An antibody Fv against Cx9C motif-containing protein 4

The starting design is an antibody Fv that sits across helices and adjoining loops of mitochondrial Cx9C motif-containing protein 4 from Clavispora lusitaniae. Nothing here is measured: all structures and effects on binding are computed.

Target sequence: MSKPESCDENACKPFACAIQDCLIENGYNESKCTKAIDNLYKCCKQFYEENGPDAASVCCPKFNLLQLKLKQRSLGKIDAELIQSRK

Starting design: VH: EVQLVQSGAEVKKPGASVKVSCKASGYTNLFDATHWVRQAPGQGLEWIGGIFPFSGKAYYRRKFQGRVTMTADTSTSTVYMELSSLRSEDTAVYYCARGGDFFRGGLGYFAYWGQGTLVTVSS VL: DVQVTQSPSSLSASVGDRVTITCRSSQSVLESNGKNLLSWYLHKPGKAPQLLIYDASTRASGVPDRFSGSGSGTDFTLTISSLQPEDFATYYCLQNYGIPFTFGQGTKVEIK

In silico complex, binder last:
């Protein structure tokens, strides 16, 4: 039995794919996909908290852009103490 | 900084199929759908459809549904468009195109274009 | 489906002229985030199309200041403030408000 491709190789890939499914289902209308987009940003927040600001995932915006998006969408702030502990 | 390089010109007979490739070089992005646009002689630009390479999910303009298939090979950063049951009216230049950065609002407009692939369908 | 119609179909102008091309969509392309999902392209024979303007009024990187876009909702304008010899081309608007994405029929600009 074939297994689905692991999403752990690209952090947050399941959340990114959920946005793409939503866009196709809703005629490319981003405003109908805000929940899926918020879920990705929450995943990316955790990704940077665990891996530091210099980490990269093809599914996430760069650290500084993510901070702006979290603020604009009221999704919390990246935990500064967690980031410092990993430096 | 993204460059899109397409496969070379094709000459086909009616009823055949053609498969055009589009290879991205430089930075690739999970959210950037690769779209296909064509221009028949003396005509304007016509959108065919698009594909999200990482999910493999594609969407096609209804006019082409059943005759077009788009696939992706993420290991080579290449997208393919196959058009079957070719007719003379399918003679056109076929372009691949990609949007800008999704996170900066790049969804749906075409910032990067391939050089075009001429497909000629003649008996 | 959203249709977009350009006007005029063609025009002739001299170097230095101000050129105006219009695009009208069959329904509003204004997204809830305040962006008008309409873009403009330049297309020369033998070349790939080139993005000029996106989100109705945002100039793409490397595009000269003589190109500007305006409008909202259903009515949009591309303006070339001082036509240059390299500006002869066919110009297209594209709505990306929803699929299918649709282009205007094109406006051919010829330099006298």
């Amino acid at each position: 039995m074939s297994k689905p491709e692991s999403c752990d190789e690209n952090a947050c890939k399941p959340f990114a794919c959920a946005i793409q499914d939503c866009l196709i289902e809703n005629g490319y209308n981003e405003s109908k996909c805000t929940k899926a987009i918020d879920n990705l940003y929450k995943c990316c927040k955790q990704f940077y908290e665990e891996n530091g600001p210099d980490a990269a995932s093809v599914c996430c915006p760069k650290f500084n852009l993510l901070q702006l998006k979290l603020k604009q969408r009221s999704l919390g702030k990246i935990d500064a103490e967690l980031i410092q502990s990993r430096k | 900084e993204v460059q899109l390089v397409q496969s070379g010109a094709e000459v086909k007979k009616p009823g055949a199929s053609v498969k055009v490739s589009c290879k991205a070089s430089g930075y690739t992005n999970l959210f950037d759908a690769t779209h296909w646009v064509r221009q028949a002689p003396g005509q304007g630009l016509e959108w065919i459809g698009g594909i999200f390479p990482f999910s493999g999910k594609a969407y096609y303009r209804r006019k082409f549904q059943g005759r077009v298939t788009m696939t992706a090979d993420t290991s080579t950063s290449t997208v393919y468009m196959e058009l079957s049951s070719l007719r003379s009216e399918d003679t056109a230049v076929y372009y691949c195109a990609r949007g800008g950065d999704f996170f900066r609002g790049g969804l749906g407009y075409f910032a990067y274009w391939g050089q075009g692939t001429l497909v000629t369908v003649s008996s | 489906d959203v249709q977009v119609t350009q006007s005029p179909s063609s025009l002739s102008a001299s170097v230095g002229d101000r050129v105006t091309i219009t695009c009208r969509s069959s329904q509003s392309v204004l997204e809830s985030n305040g962006k008008n999902l309409l873009s403009w392209y330049l297309h020369k024979p033998g070349k790939a199309p080139q993005l000029l303007i996106y989100d109705a009024s945002t100039r793409a990187s490397g595009v000269p200041d003589r190109f500007s876009g305006s409008g909202s909702g259903t009515d949009f304008t591309l303006t070339i403030s001082s036509l240059q010899p390299e500006d002869f081309a066919t110009y297209y608007c594209l709505q990306n408000y929803g699929i299918p994405f649709t282009f205007g029929q094109g406006t051919k600009v010829e330099i006298k």

Numbering is sequential along each chain, not by an antibody scheme. Antibody residues are marked heavy or light, and all others are the target's.

Heavy Phe31 and heavy Phe103 cover a hydrophobic patch around Leu40 and Cys59. Heavy CDR2 lies along Gln20, Asp21 and Ile24, and both chains surround Tyr28. Each design is compared with its parent, the best so far, which is initially the starting design.

Heavy Leu107→Ala + light Glu31→His gives a poorer predicted binder. Alanine keeps Tyr28 but no longer reaches Leu23, while histidine trades a hydrogen bond to Ser31 for one to Asn29. Either change could be responsible.

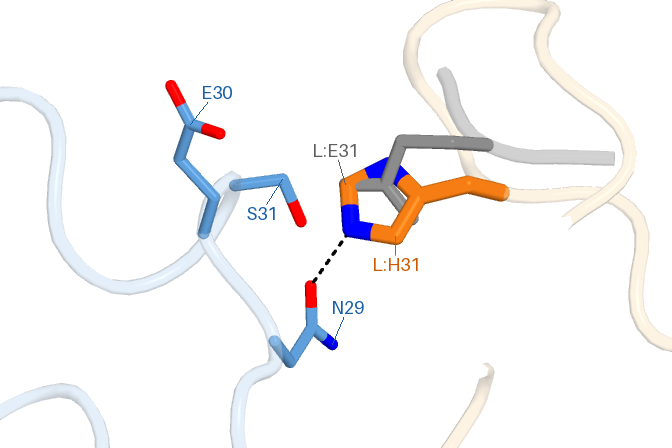
Light Glu31→His beside Asn29, Glu30 and Ser31, with the old side chain gray, the new one orange and target residues blue. These views use one predicted model apiece and draw its polar contacts as dashes; the text counts only contacts that most of the models share.

With heavy Phe31→Trp + heavy Ala33→Phe + heavy Ser55→Leu, predicted binding is reduced. Tryptophan gives up Cys59 and bonds to the Val58 backbone, and the new phenylalanine meets Tyr28. Leucine cannot keep serine's hydrogen bond to Gln20, so added bulk may not repay lost polar pairing.

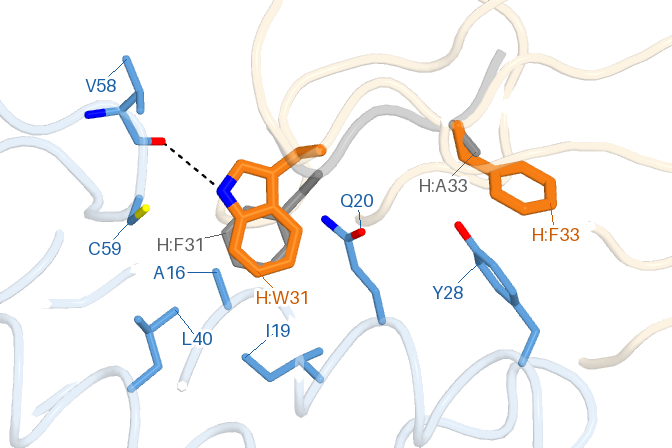
Heavy Phe31→Trp and heavy Ala33→Phe among Ala16, Ile19, Tyr28 and Val58.

Heavy Phe52→Asn + heavy Leu107→Val + light Ile99→Leu is predicted to bind worse. Asparagine bonds to Asp21 but abandons the ring's packing against Ile24 and Tyr28, and the salt bridge from heavy Lys57 to Asp21 disappears. Valine loses Leu23 and Tyr28, and light Leu99 loses the backbone hydrogen bond to Gly27.

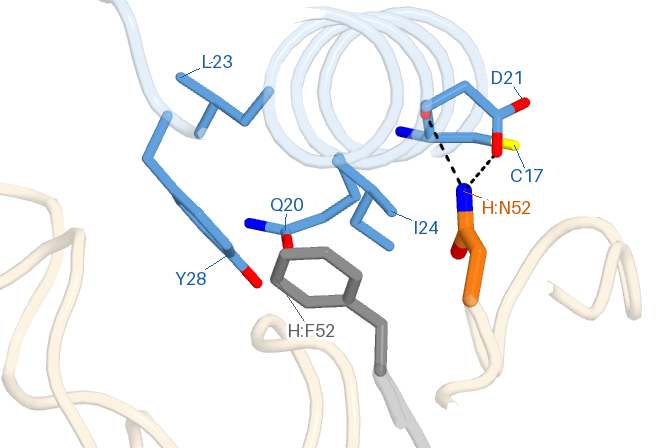
Heavy Phe52→Asn near Cys17, Gln20, Asp21 and Ile24.

For heavy Phe52→Asn + heavy Gly108→Phe + light Gly98→Ser, predicted affinity is far lower. Asparagine again exchanges hydrophobic packing for hydrogen bonds, and serine finds no lasting partner. The new phenylalanine presses against Tyr28, Asn29 and Glu30, and the antibody shifts, perhaps to make room.

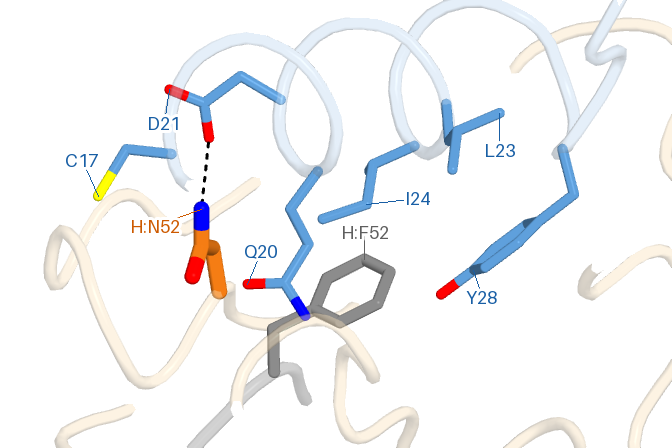
Heavy Phe52→Asn with Gln20, Asp21, Ile24 and Tyr28.

Heavy Ser55→Tyr + heavy Phe102→Asn + light Glu31→Asn is a far poorer predicted binder. In the parent, these positions respectively bond to Gln20, cover Ile37 and bond to Ser31. The new design cannot be placed reliably on the target, so its contacts offer no explanation.

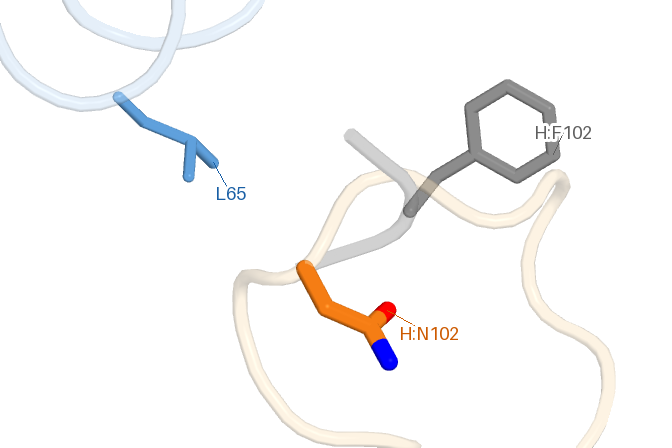
Heavy Phe102→Asn with Leu65, the parent overlaid on the new pose.

With heavy Leu30→Ser + heavy Lys57→Arg + heavy Leu107→Ala, predicted binding is improved. Serine replaces hydrophobic packing with a backbone hydrogen bond to Val58. Arginine keeps the Asp21 salt bridge and lies against Cys17 and Gln20. Alanine sheds packing, so the other two are likelier sources of the gain. This design becomes the parent.

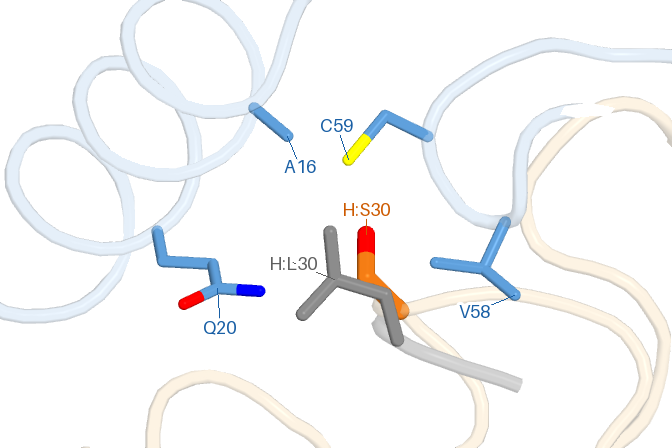
Heavy Leu30→Ser beside Ala16, Gln20, Val58 and Cys59.

Heavy Asn29→Phe + light Glu31→Arg leaves predicted binding essentially unchanged. Phenylalanine, like asparagine, only grazes Val58. Arginine removes a negative charge near Glu30 and bonds to Asn29, but heavy Ser30 loses its backbone hydrogen bonds, possibly cancelling the benefit. The parent stays.

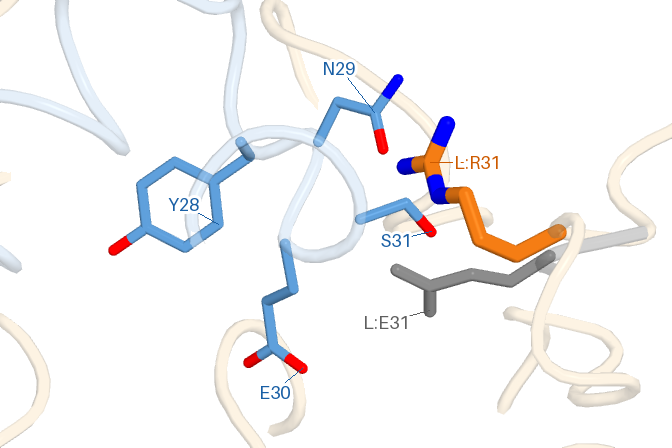
Light Glu31→Arg by the stretch from Tyr28 to Ser31.

Heavy Thr28→Phe + heavy Phe52→Gln + light Gly98→Tyr is expected to hurt greatly. Neither new ring makes much contact, and glutamine keeps Gln20 and Ile24 but loses Tyr28. Together with the asparagine designs, this suggests that heavy position 52 needs an aromatic ring, although it is never changed alone.

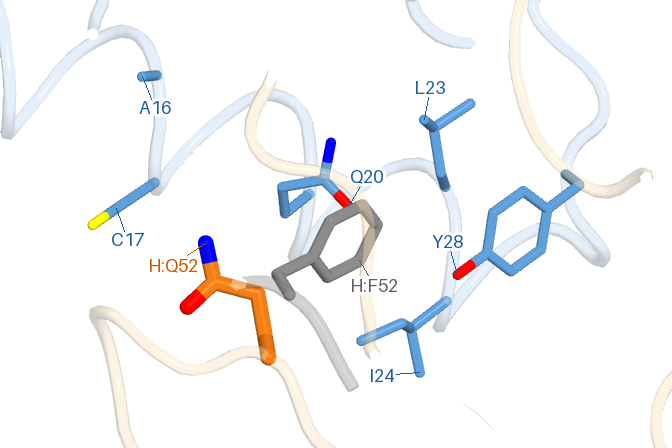
Heavy Phe52→Gln facing Gln20, Ile24 and Tyr28.

For heavy Phe102→Met + heavy Ala107→Phe + light Glu31→Val, predicted affinity is lower. Methionine lets go of Ile19, Glu30 and Ile37. The new phenylalanine takes over Ile19 and Glu30 and reaches Leu23 and Tyr28, while valine rests on Ser31. The antibody shifts, suggesting that the relocated ring is an imperfect substitute.

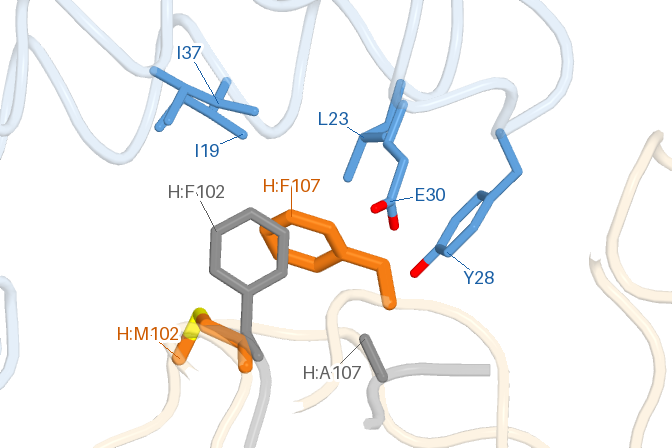
Heavy Ala107→Phe and heavy Phe102→Met among Ile19, Leu23, Glu30 and Ile37.

Heavy Asn29→Ser + heavy Phe54→Leu + light Glu31→His is predicted to bind about as well as the parent, which is kept. Leucine leaves Val58 for Cys7, Lys13, Cys17 and Gln20, while serine and histidine only brush the target. Lost backbone bonds from heavy Ser30 may offset the new packing.

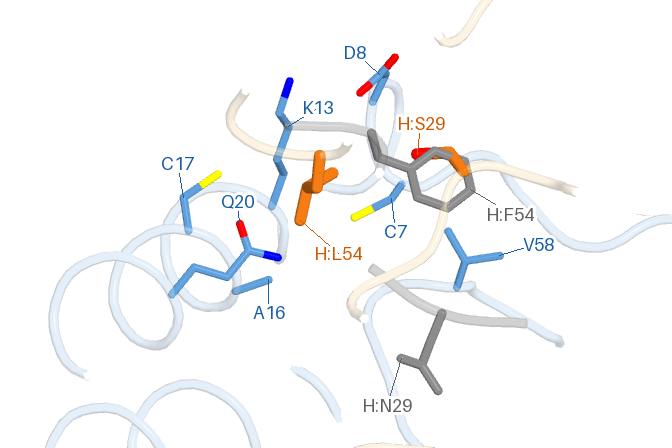
Heavy Phe54→Leu and heavy Asn29→Ser near Cys7, Lys13, Cys17 and Val58.

After heavy Phe52→Tyr + light Gly98→Gln, predicted affinity is about the same. Tyrosine stays against Gln20 and hydrogen-bonds to Tyr28, consistent with either ring suiting this site. Glutamine hardly engages the target. Neither change is carried forward.

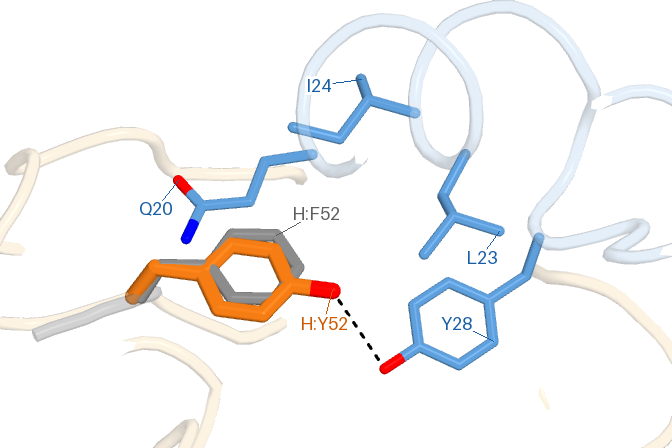
Heavy Phe52→Tyr beside Gln20, Leu23, Ile24 and Tyr28.

Heavy Phe54→Leu + heavy Gly99→Glu makes a better predicted binder. Leucine moves from Val58 onto Lys13, Ala16, Cys17, Gln20 and Cys59. Where glycine has no stable contact, glutamate lies against Tyr28 and hydrogen-bonds to it, a natural pairing of carboxylate and hydroxyl. The earlier design with this leucine shows no gain, which hints at glutamate, but the accompanying changes differ. Both enter the new parent.

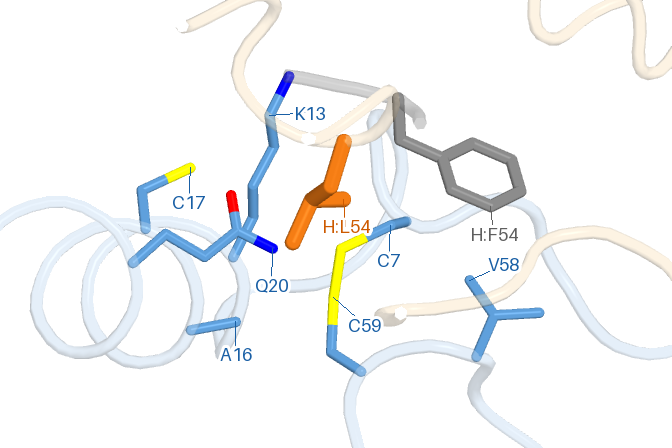
Heavy Phe54→Leu among Lys13, Ala16, Cys17, Gln20 and Cys59.

With heavy Asn29→Met + heavy Phe103→Met + light Glu31→His, predicted binding is reduced. Heavy Met103 keeps Leu40 and Pro61 but loses Tyr41, Cys59, Cys60 and a backbone bond to Lys69; a flexible chain probably fills this broad patch less well than a ring. Histidine also drops hydrogen bonds to Glu30 and Ser31, while heavy Met29 adds Cys7.

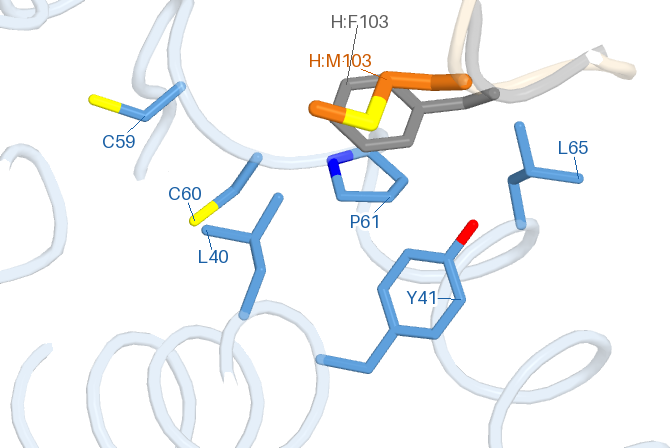
Heavy Phe103→Met near Leu40, Tyr41, Cys59 and Pro61.

For heavy Ala107→Leu + light Glu31→Arg + light Gly98→Asn, predicted affinity is slightly higher. The restored leucine covers Leu23, Tyr28 and Glu30, and arginine bonds to Asn29 instead of Glu30 and Ser31. The backbone bond to Gly27 passes from light position 98 to light Ile99. Recovered hydrophobic packing plausibly contributes, and this design becomes the parent.

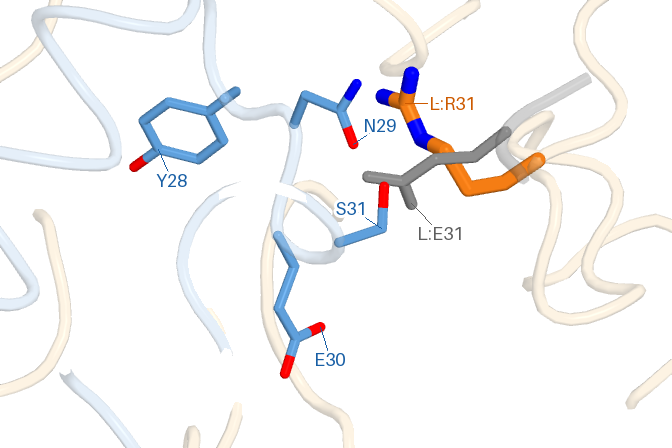
Light Glu31→Arg alongside Tyr28, Asn29, Glu30 and Ser31.

Heavy Asn29→Ser + light Val29→Leu + light Asn96→His makes little difference to predicted binding. All three positions are peripheral: serine and leucine make no lasting contact, and histidine only skims Tyr28. The parent is retained.

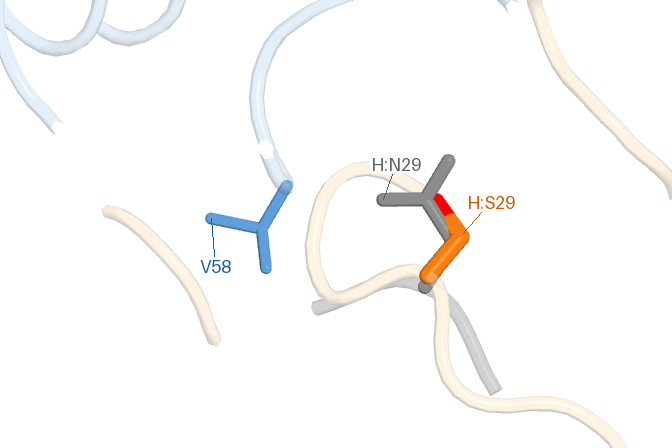
Heavy Asn29→Ser near Val58.

The best design overall is predicted to bind far better than the start. It carries heavy Leu30→Ser + heavy Phe54→Leu + heavy Lys57→Arg + heavy Gly99→Glu + light Glu31→Arg + light Gly98→Asn.

Its sequence: VH: EVQLVQSGAEVKKPGASVKVSCKASGYTNSFDATHWVRQAPGQGLEWIGGIFPLSGRAYYRRKFQGRVTMTADTSTSTVYMELSSLRSEDTAVYYCAREGDFFRGGLGYFAYWGQGTLVTVSS VL: DVQVTQSPSSLSASVGDRVTITCRSSQSVLRSNGKNLLSWYLHKPGKAPQLLIYDASTRASGVPDRFSGSGSGTDFTLTISSLQPEDFATYYCLQNYNIPFTFGQGTKVEIK

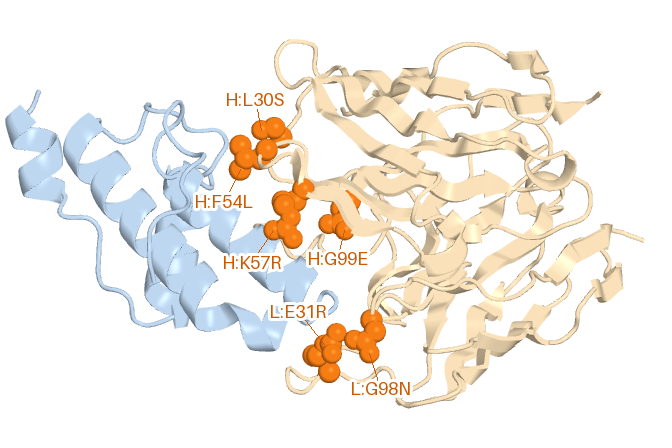
The final complex, with the target pale blue, the antibody pale orange and side chains that differ from the start as orange spheres.

The predictions favor aromatic rings on this target's hydrophobic surfaces: heavy Phe31 on Ala16 and Ile19, heavy Phe102 on Ile19 and Ile37, heavy Phe103 on Leu40, Tyr41 and Pro61, and phenylalanine or tyrosine at heavy position 52. Leucine suits heavy position 54 beside Cys17 and heavy position 107 beside Leu23, though alanine can serve at the latter.

They also favor matched polar partners: heavy Ser55 for Gln20, heavy Arg57 for Asp21, and heavy Tyr59 and heavy Glu99 for Tyr28, which light Ile99 and light Phe101 help enclose. Light Arg31 pairs with Asn29, with less evidence of benefit. Varying heavy position 29 shows no predicted gain. Judging from these combined changes, the things to avoid are amides or methionine in place of the central rings, and bulky groups at heavy positions 55 and 108.